# Antibody substitutions against an HxlR family regulator

The target is an HxlR family transcriptional regulator from Chitinophaga.

Target sequence: MYQKKIPEVLDCGIAVAVKVIGGKWKAWIIDCIRRGVARPSAIHREMEVVNPRIINLHLKELEEMGIVYKEIFAEVPARVEYRLTTVGRSLLPVINVLEQWGNENKEYVNGHHAEYILGNN

Starting antibody Fv, with each chain numbered sequentially: VH: EVQLVESGGGLVQPGRSLRLSCTASGFTLSKYTMSWVRQAPGKGLEWVAEITTKASDLHTEYAESVKGRFTISRDDSKSIVYLQMNSLRTEDTALYYCTRESPIYIESVGIDTLYMDVWGKGTTVTVSS VL: DIQMTQSPSSVSASVGDRVTITCRASQSIRRFLNWYQQKPGKAPKLLIYAASYLQSGVPSRFSGSGSGTDFTLTISSLQPEDFASYFCQQSYEFPLTFGGGTKVEME

This is the structural model for those sequences.
């Protein structure tokens, strides 16, 4: 059996972008951080329907991908704030376009939500 | 079929060490956060330790009662999770379960949370003189 | 650490009875509470997640309610297979903590 070293669809720029901001919460987390909602506890309050542990998992993933980094302040207890890297900040125009499109189309998309089957992926 | 099988339990004297193994099958271990939960004879459940995925920097968390003595680790290439238990005490006597933790999303209300969806049968650790 | 206080510690009941188990968190955990069932000699199994949502395959006689600090598991009409121990668990923050358990046993 030939073991493939070729990344699956990873050469596609869309696939790369989806890896970073795909899923339910990563784009929202990035948006929080750019708006100055940078402490884990503040992000958790902003996204209160999401278990804080899930938010923290996504923060770790974004850190591993080089999109965010954390600053640790020597306080008691230590304070952590998340920041966008240079690459992370370069995503902000993408986030803005996604938000604009979503706001413009949310009634249409939500109206088709009950049909959810038909493969919009 | 999704399965977790623990091994490595036994009878040991206080102060000694023991290494538990949890072999995963039926799923890709590297995609999941894994935990150990223990249950002393006739007692309730106590969470012991957790290790996240490589994507989440292999972050670990420990119960205070074991911090500094126990180390959770994983070898995703072998589909095994370990619990190294050092400086064992009689109060560590328990049945040790390996668990998989999974997210679950409730679309109708937008809630996303976590629960332990797969449990092994456990391996018994007895610490006595 | 978030303490989970579960009561009662045991209850004797008959088939057909309504059984109510309570769980209190020492601080708000919002809705991030799970309920597990454990039969003797078996690993725990999930019944309810997010305080009130039934796991797939769990009978509708099980229900959960609550948010914040006070939570309830109810079995509306006890069946023979429901004699077991029940544990609440907060999934909100580390360390993860379980309630002390409630043993439901035949009267």
């Amino acid at each position: 059996m030939y073991q493939k070293k070729i990344p699956e669809v990873l050469d596609c720029g869309i696939a790369v972008a989806v890896k970073v901001i795909g899923g339910k919460w990563k784009a929202w987390i990035i948006d929080c951080i750019r708006r100055g909602v940078a402490r884990p506890s503040a992000i958790h309050r902003e996204m209160e329907v999401v278990n804080p542990r899930i938010i923290n998992l996504h923060l770790k993933e974004l850190e591993e991908m080089g999109i965010v980094y954390k600053e640790i302040f020597a306080e008691v207890p230590a304070r952590v704030e998340y920041r966008l890297t240079t690459v992370g900040r370069s995503l902000l125009p993408v986030i803005n376009v996604l938000e604009q499109w979503g706001n413009e189309n949310k009634e249409y998309v939500n109206g088709h939500h009950a049909e959810y089957i038909l493969g919009n992926n | 079929e999704v399965q977790l099988v623990e091994s490595g339990g036994g009878l040991v004297q206080p102060g000694r060490s023991l290494r538990l193994s949890c072999t995963a099958s039926g799923f890709t271990l590297s995609k999941y956060t894994m935990s150990w939960v223990r249950q002393a004879p006739g007692k309730g459940l106590e969470w012991v330790a957790e290790i996240t995925t490589k994507a989440s920097d292999l972050h670990t968390e420990y119960a205070e009662s074991v911090k500094g003595r126990f180390t959770i680790s994983r070898d995703d290439s072998k589909s095994i999770v370990y619990l190294q238990m050092n400086s064992l005490r009689t109060e560590d006597t328990a049945l040790y379960y390996c668990t998989r933790e999974s997210p679950i999303y409730i679309e109708s209300v937008g809630i996303d949370t976590l629960y332990m969806d797969v449990w092994g049968k456990g391996t018994t650790v007895t610490v006595s003189s | 650490d978030i303490q989970m206080t579960q009561s009662p510690s045991s209850v004797s009941a008959s088939v057909g009875d309504r059984v109510t188990i309570t769980c209190r968190a020492s601080q708000s955990i919002r809705r991030f509470l799970n309920w597990y069932q454990q039969k003797p000699g078996k690993a725990p199994k999930l019944l309810i997640y997010a305080a009130s949502y039934l796991q797939s395959g769990v009978p509708s006689r099980f229900s959960g309610s609550g948010s914040g600090t006070d939570f309830t598991l109810t079995i509306s009409s006890l069946q023979p297979e429901d004699f077991a121990s029940y544990f609440c668990q907060q999934s909100y923050e580390f360390p993860l903590t379980f309630g002390g358990g409630t043993k439901v046993e035949m009267e």

All structures and binding outcomes here are computed predictions, with no experimental measurements behind them.

## Light-chain Tyr92→Ala

Light-chain Tyr92, in CDR-L3, rests against target Pro52. What happens when alanine replaces it?

The substitution is predicted to be neutral, so the starting design remains the baseline. Ala92 only grazes target Asn51, Pro52 and Arg53. Elsewhere, heavy-chain Ser56 takes over from heavy-chain Thr52 against target Leu57 and hydrogen-bonds to target Glu61. The ring may be dispensable, or these shifts may offset its loss.

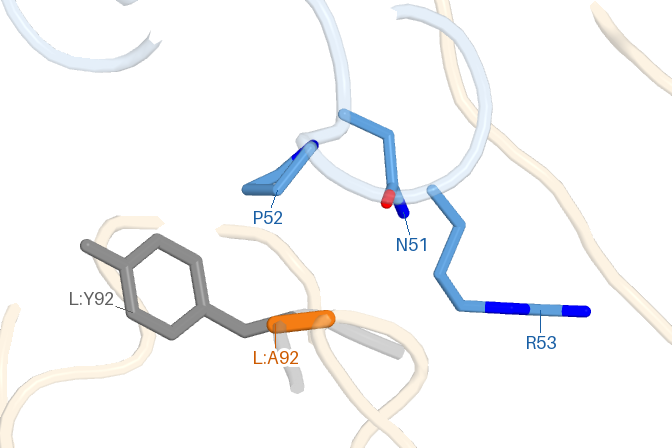
Light-chain Tyr92→Ala beside target Asn51, Pro52 and Arg53, with the old side chain gray, the new one orange and the target's residues blue. In every panel, a dashed line is a polar contact in that particular model; the text counts only contacts that most of the models share.

## Heavy-chain Glu107→Lys

Heavy-chain Glu107, in CDR-H3, just brushes target His113. Does reversing its charge with lysine matter?

Predicted binding is weaker, and the baseline stands. Lys107 makes no lasting contact with the target. So faint a lost contact explains little, though this loop may benefit from negative charge at longer range.

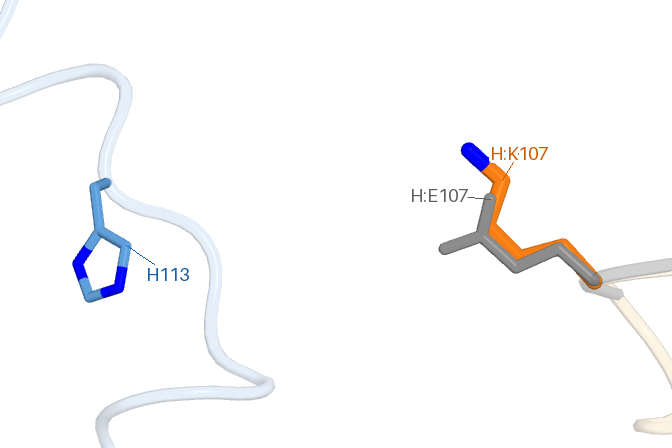
Heavy-chain Glu107→Lys beside target His113.

## Heavy-chain Glu101→Arg / light-chain Leu96→Phe

Both positions meet target Arg53: heavy-chain Glu101 in CDR-H3 through a salt bridge, and light-chain Leu96 in CDR-L3 through packing. How do arginine and phenylalanine fare in their places?

The pair is predicted to be strongly deleterious and is dropped. No reliable bound arrangement emerges. A likely cause is repulsion between the new arginine and target Arg53, although the larger phenylalanine could also crowd the site.

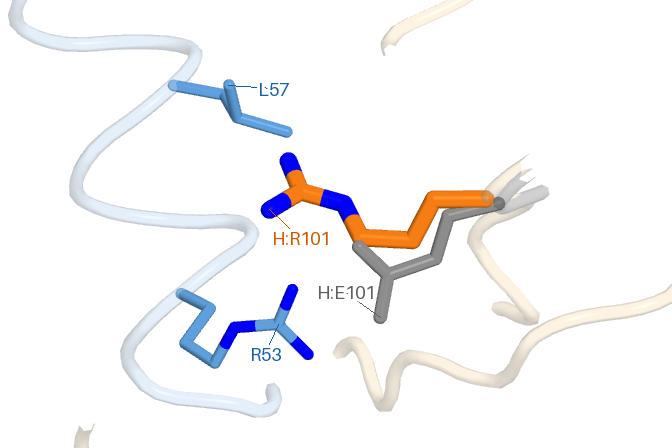
Heavy-chain Glu101→Arg overlaid on the baseline complex, near target Arg53 and Leu57.

## Heavy-chain Asp112→Leu / Thr113→Ser / light-chain Arg30→Ile

Heavy-chain Asp112, in CDR-H3, has many target partners. It forms a salt bridge with Lys24, hydrogen-bonds to Trp25, nestles against Trp25, Val50 and Ile54, and pairs its backbone with Val49 and Asn51. Heavy-chain Thr113 hydrogen-bonds to target Asn51, while light-chain Arg30, in CDR-L1, bonds to the backbone of target His44 and leans on target Glu48. What follows from changing all three?

Predicted binding is far weaker, so the baseline is unchanged. The candidate cannot be placed on the target with confidence. Losing the aspartate's polar bonds is a plausible cause, but the three effects cannot be separated.

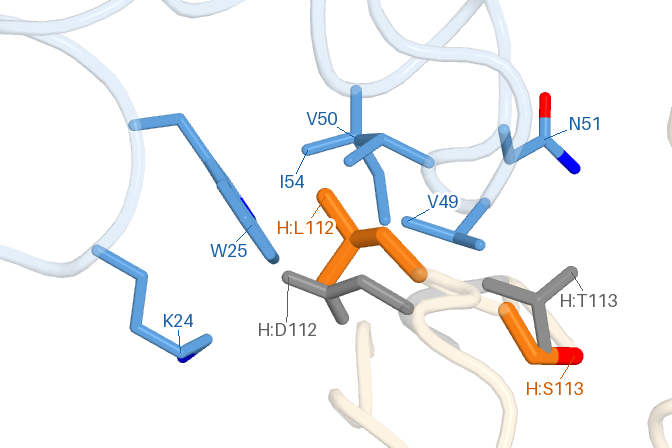
Heavy-chain Asp112→Leu / Thr113→Ser overlaid on the baseline complex, near target Lys24, Trp25 and Asn51.

## Heavy-chain Asp57→Gly

In CDR-H2, heavy-chain Asp57 lies against Glu64, an acidic residue on a target helix. What does removing the aspartate side chain do?

It is predicted to be beneficial, and this candidate becomes the baseline. Gly57 hardly reaches target Glu64, so the gain probably comes from relieving repulsion between neighboring negative charges.

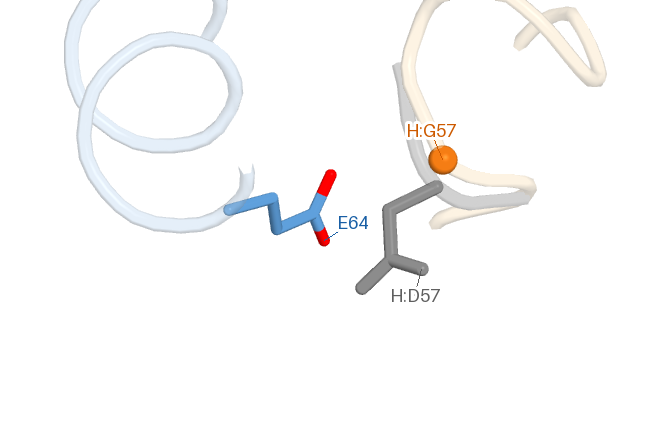
Heavy-chain Asp57→Gly beside target Glu64, with the two binders overlaid.

## Heavy-chain Gly57→Arg / Tyr105→Trp / Asp112→Ile

Heavy-chain Gly57 skims target Glu64. In CDR-H3, Tyr105 lies against target Lys24 and Trp25, which also bond to heavy-chain Asp112. How does the interface respond to arginine, tryptophan and isoleucine at these positions?

With much weaker predicted binding, the candidate is set aside. Its complex is too uncertain to show new contacts. Isoleucine cannot reproduce the aspartate's salt bridge, which may contribute, as may the added bulk at the other positions.

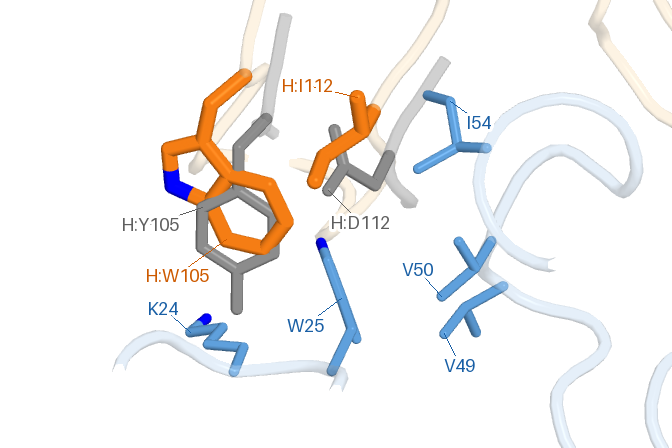
Heavy-chain Tyr105→Trp / Asp112→Ile near target Lys24, Trp25, Val50 and Ile54.

## Heavy-chain Ser56→Tyr / light-chain Phe32→Tyr / Leu96→Trp

Heavy-chain Ser56, in CDR-H2, touches target Leu57 and hydrogen-bonds to target Glu61. Light-chain Phe32, in CDR-L1, covers target Val50, Asn51 and Pro52, and light-chain Leu96 meets target Arg53. What if each becomes a larger, aromatic residue?

Together they are predicted to be highly deleterious, and none is kept. No dependable binding geometry is found. Crowding is a reasonable guess, though it cannot be traced to one position.

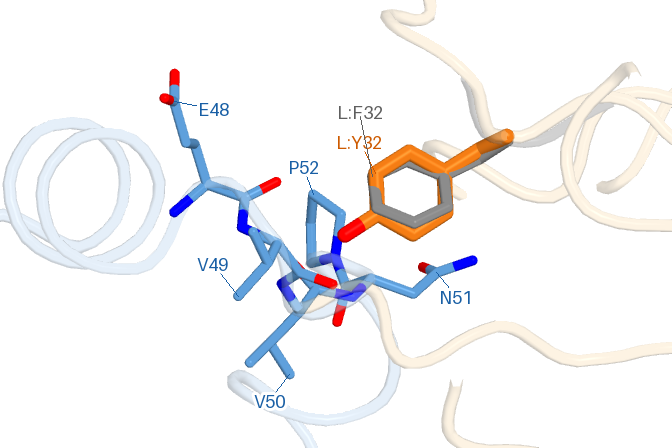
Light-chain Phe32→Tyr overlaid on the baseline complex, near target Val50, Asn51 and Pro52.

## Heavy-chain Thr52→Lys / Asp112→Asn / light-chain Leu96→Ala

Heavy-chain Thr52, in CDR-H2, sits against target Leu57. Heavy-chain Asp112 pairs with target Lys24, and light-chain Leu96 flanks target Arg53. What comes of adding a charge at the first, removing one at the second and shortening the third?

Binding is predicted to be far weaker, and the baseline holds. The antibody's placement is unresolved. Asparagine keeps the aspartate's shape but cannot form its salt bridge, which may matter. A lysine beside a hydrophobic residue, or lost packing around target Arg53, could be equally responsible.

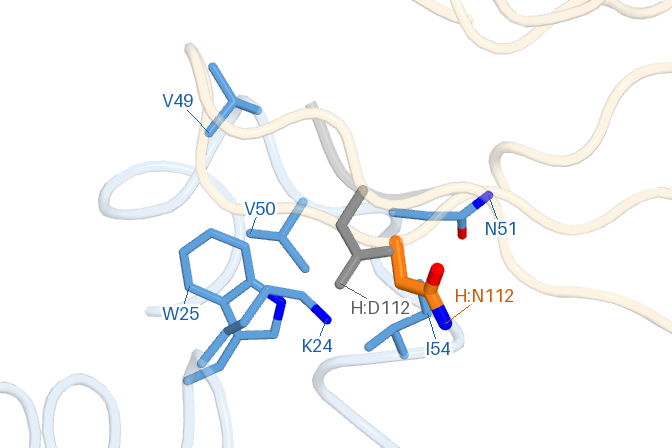
Heavy-chain Asp112→Asn overlaid on the baseline complex, near target Lys24, Trp25 and Ile54.

## Light-chain Ser91→Arg

Light-chain Ser91, in CDR-L3, hydrogen-bonds to target Asn51 and Arg53 through its backbone, and also to Asn51 through its side chain. How does arginine compare?

This substitution alone makes predicted binding far weaker, so serine stays. No trustworthy complex is obtained. Arginine probably needs more room than this site offers, and it would bring positive charge close to target Arg53.

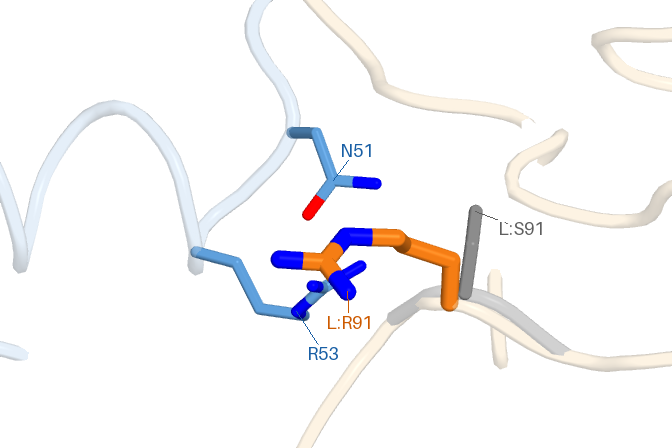
Light-chain Ser91→Arg overlaid on the baseline complex, near target Asn51 and Arg53.

## Light-chain Arg30→Asn / Tyr92→Ala

Light-chain Arg30 reaches target Glu48 and the backbone of target His44, while light-chain Tyr92 rests on target Pro52. What is the effect of shortening both?

Predicted binding is stronger, and both substitutions join the baseline. Asn30 only brushes target Glu48, and Ala92 makes glancing contact with target Asn51, Pro52 and Arg53. These reduced contacts do not explain the gain. The earlier neutral result for Tyr92→Ala points toward position 30, but that was on a different baseline, and the two may act together.

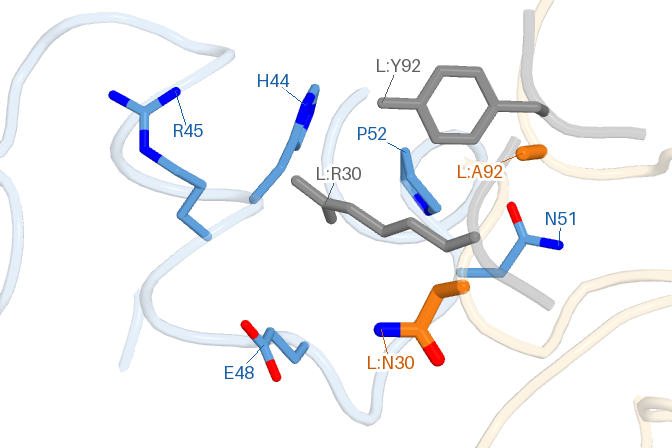
Light-chain Arg30→Asn / Tyr92→Ala near target His44, Arg45, Glu48 and Pro52.

## Heavy-chain Gly57→Asn / light-chain Ser91→Arg

Heavy-chain Gly57 is just within reach of target Glu64, and light-chain Ser91 bonds to target Asn51 and Arg53. How does asparagine at the first combine with arginine at the second?

The combination is predicted to be severely deleterious and is discarded. Its binding geometry is uncertain. Ser91→Arg behaves the same way alone and is the likely cause, so little can be concluded about Asn57.

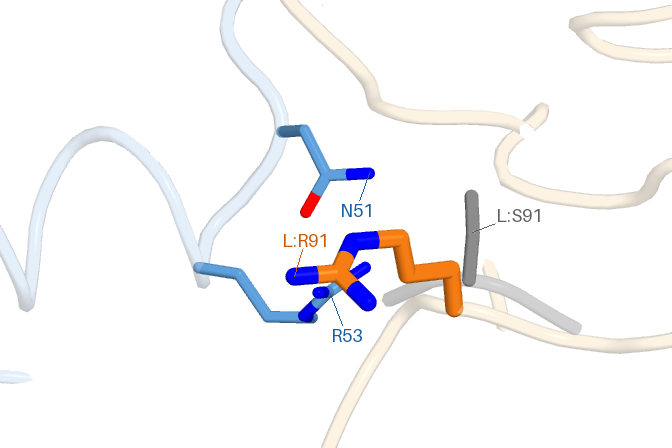
Light-chain Ser91→Arg superimposed on the baseline complex, beside target Asn51 and Arg53.

## Heavy-chain Tyr105→Trp / Asp112→Tyr

Heavy-chain Tyr105 and Asp112 share target Lys24 and Trp25, the tyrosine through packing and the aspartate through polar bonds as well. What happens with tryptophan and tyrosine there?

Predicted binding is weaker, and the baseline is retained. Trp105 touches target Lys24 but loses target Trp25. Tyr112 preserves the backbone pairing and the packing against target Trp25, Val50 and Ile54, but lacks the salt bridge and side-chain hydrogen bond. Light-chain Asn30 gains a bond to the backbone of target Glu48, and light-chain Ala92 settles against target Pro52. These additions apparently cannot make up for the losses in CDR-H3.

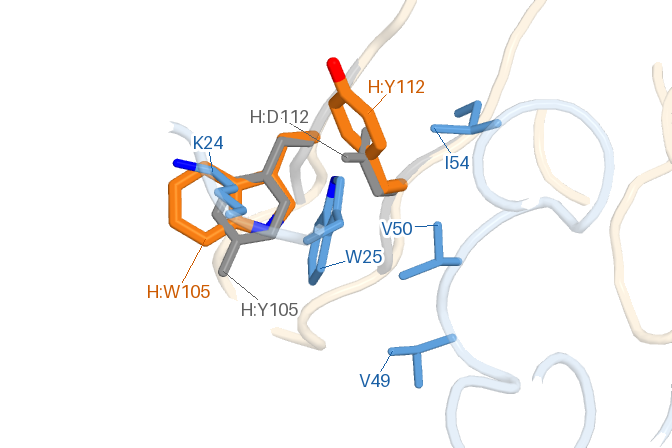
Heavy-chain Tyr105→Trp / Asp112→Tyr near target Lys24, Trp25, Val50 and Ile54.

## Heavy-chain Tyr115→Ala

Heavy-chain Tyr115 belongs to CDR-H3 but has no persistent contact with the target. Does trimming it to alanine change anything?

The substitution is predicted to be beneficial and is carried forward. Ala115 does not engage the target either, but light-chain Asn30 gains a hydrogen bond to the backbone of target Glu48. The effect is presumably indirect, perhaps through a shift in how the loops settle.

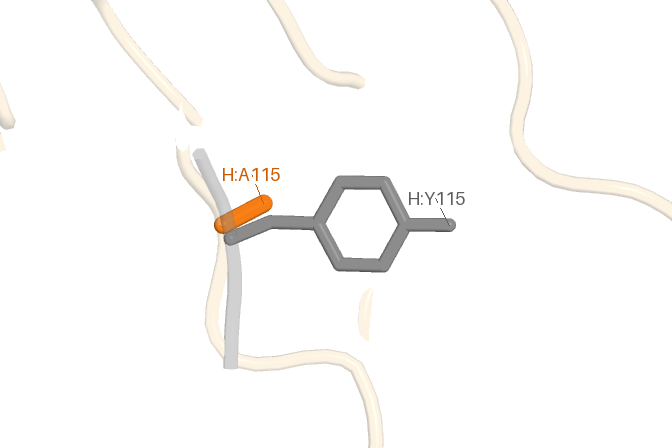
Heavy-chain Tyr115→Ala, with no target residue near enough to be drawn.

## Heavy-chain Lys31→Asp / Pro103→Glu / Met116→Trp

Heavy-chain Lys31 lies in CDR-H1, and Pro103 and Met116 lie in CDR-H3. None consistently touches the target. What do two acids and a tryptophan do here?

They give stronger predicted binding, and all three enter the baseline. Glu103 forms a salt bridge with target Lys24 and lies against target Ile54, while Asp31 and Trp116 find no steady target partner. At target Asn51, heavy-chain Leu114 gains packing as heavy-chain Thr113 loses its hydrogen bond. The new salt bridge is the most visible explanation, but no candidate isolates it.

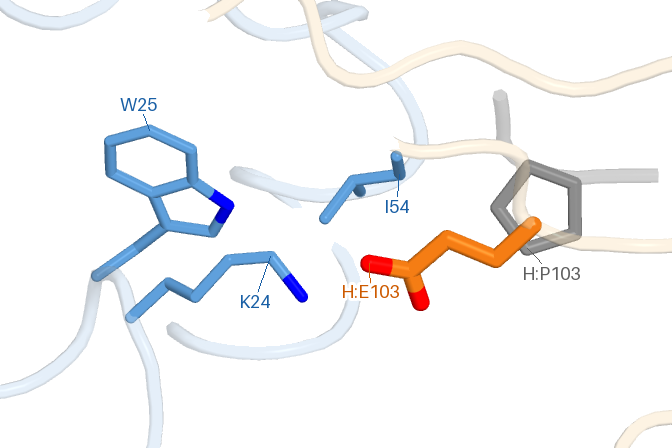
Heavy-chain Pro103→Glu near target Lys24, Trp25 and Ile54.

## The resulting design

The best design carries heavy-chain Lys31→Asp / Asp57→Gly / Pro103→Glu / Tyr115→Ala / Met116→Trp and light-chain Arg30→Asn / Tyr92→Ala. Its predicted binding is far stronger than the starting design's, and its interface is modelled with confidence.

Final sequence: VH: EVQLVESGGGLVQPGRSLRLSCTASGFTLSDYTMSWVRQAPGKGLEWVAEITTKASGLHTEYAESVKGRFTISRDDSKSIVYLQMNSLRTEDTALYYCTRESEIYIESVGIDTLAWDVWGKGTTVTVSS VL: DIQMTQSPSSVSASVGDRVTITCRASQSINRFLNWYQQKPGKAPKLLIYAASYLQSGVPSRFSGSGSGTDFTLTISSLQPEDFASYFCQQSAEFPLTFGGGTKVEME

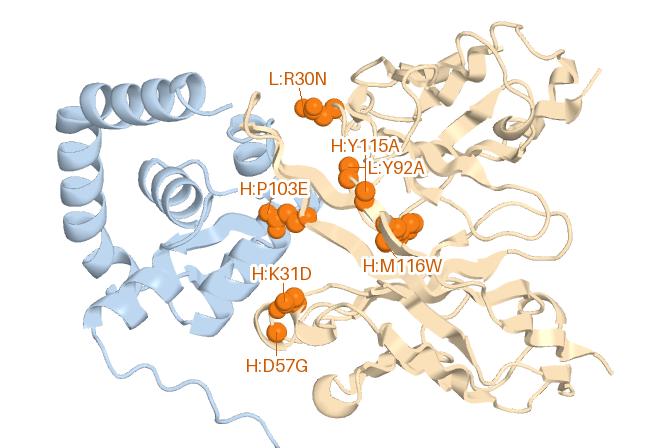
The whole final complex, with the target pale blue, the antibody pale orange and the side chains that differ from the start as orange spheres.

## What this target wants from a binder

The predictions favor acidic side chains around two basic target residues. Heavy-chain Glu50 and Glu101 pair with target Arg53, while heavy-chain Glu103 and Asp112 pair with target Lys24. Every candidate replacing Glu101 or Asp112 has weaker predicted binding, although each also carries other substitutions.

Hydrophobic and aromatic side chains surround these charges. Heavy-chain Leu114 and light-chain Phe94 and Leu96 flank target Arg53, and heavy-chain Tyr105 covers target Lys24 and Trp25. Along target Val50 to Pro52, the favored design keeps an aromatic light-chain Phe32 and a small, hydrogen-bonding light-chain Ser91. It also has small residues at heavy-chain positions 57 and 115.

The predictions argue against aspartate facing target Glu64, arginine at light-chain position 91 and lysine at heavy-chain position 107. They also discourage enlarging several packed side chains at once.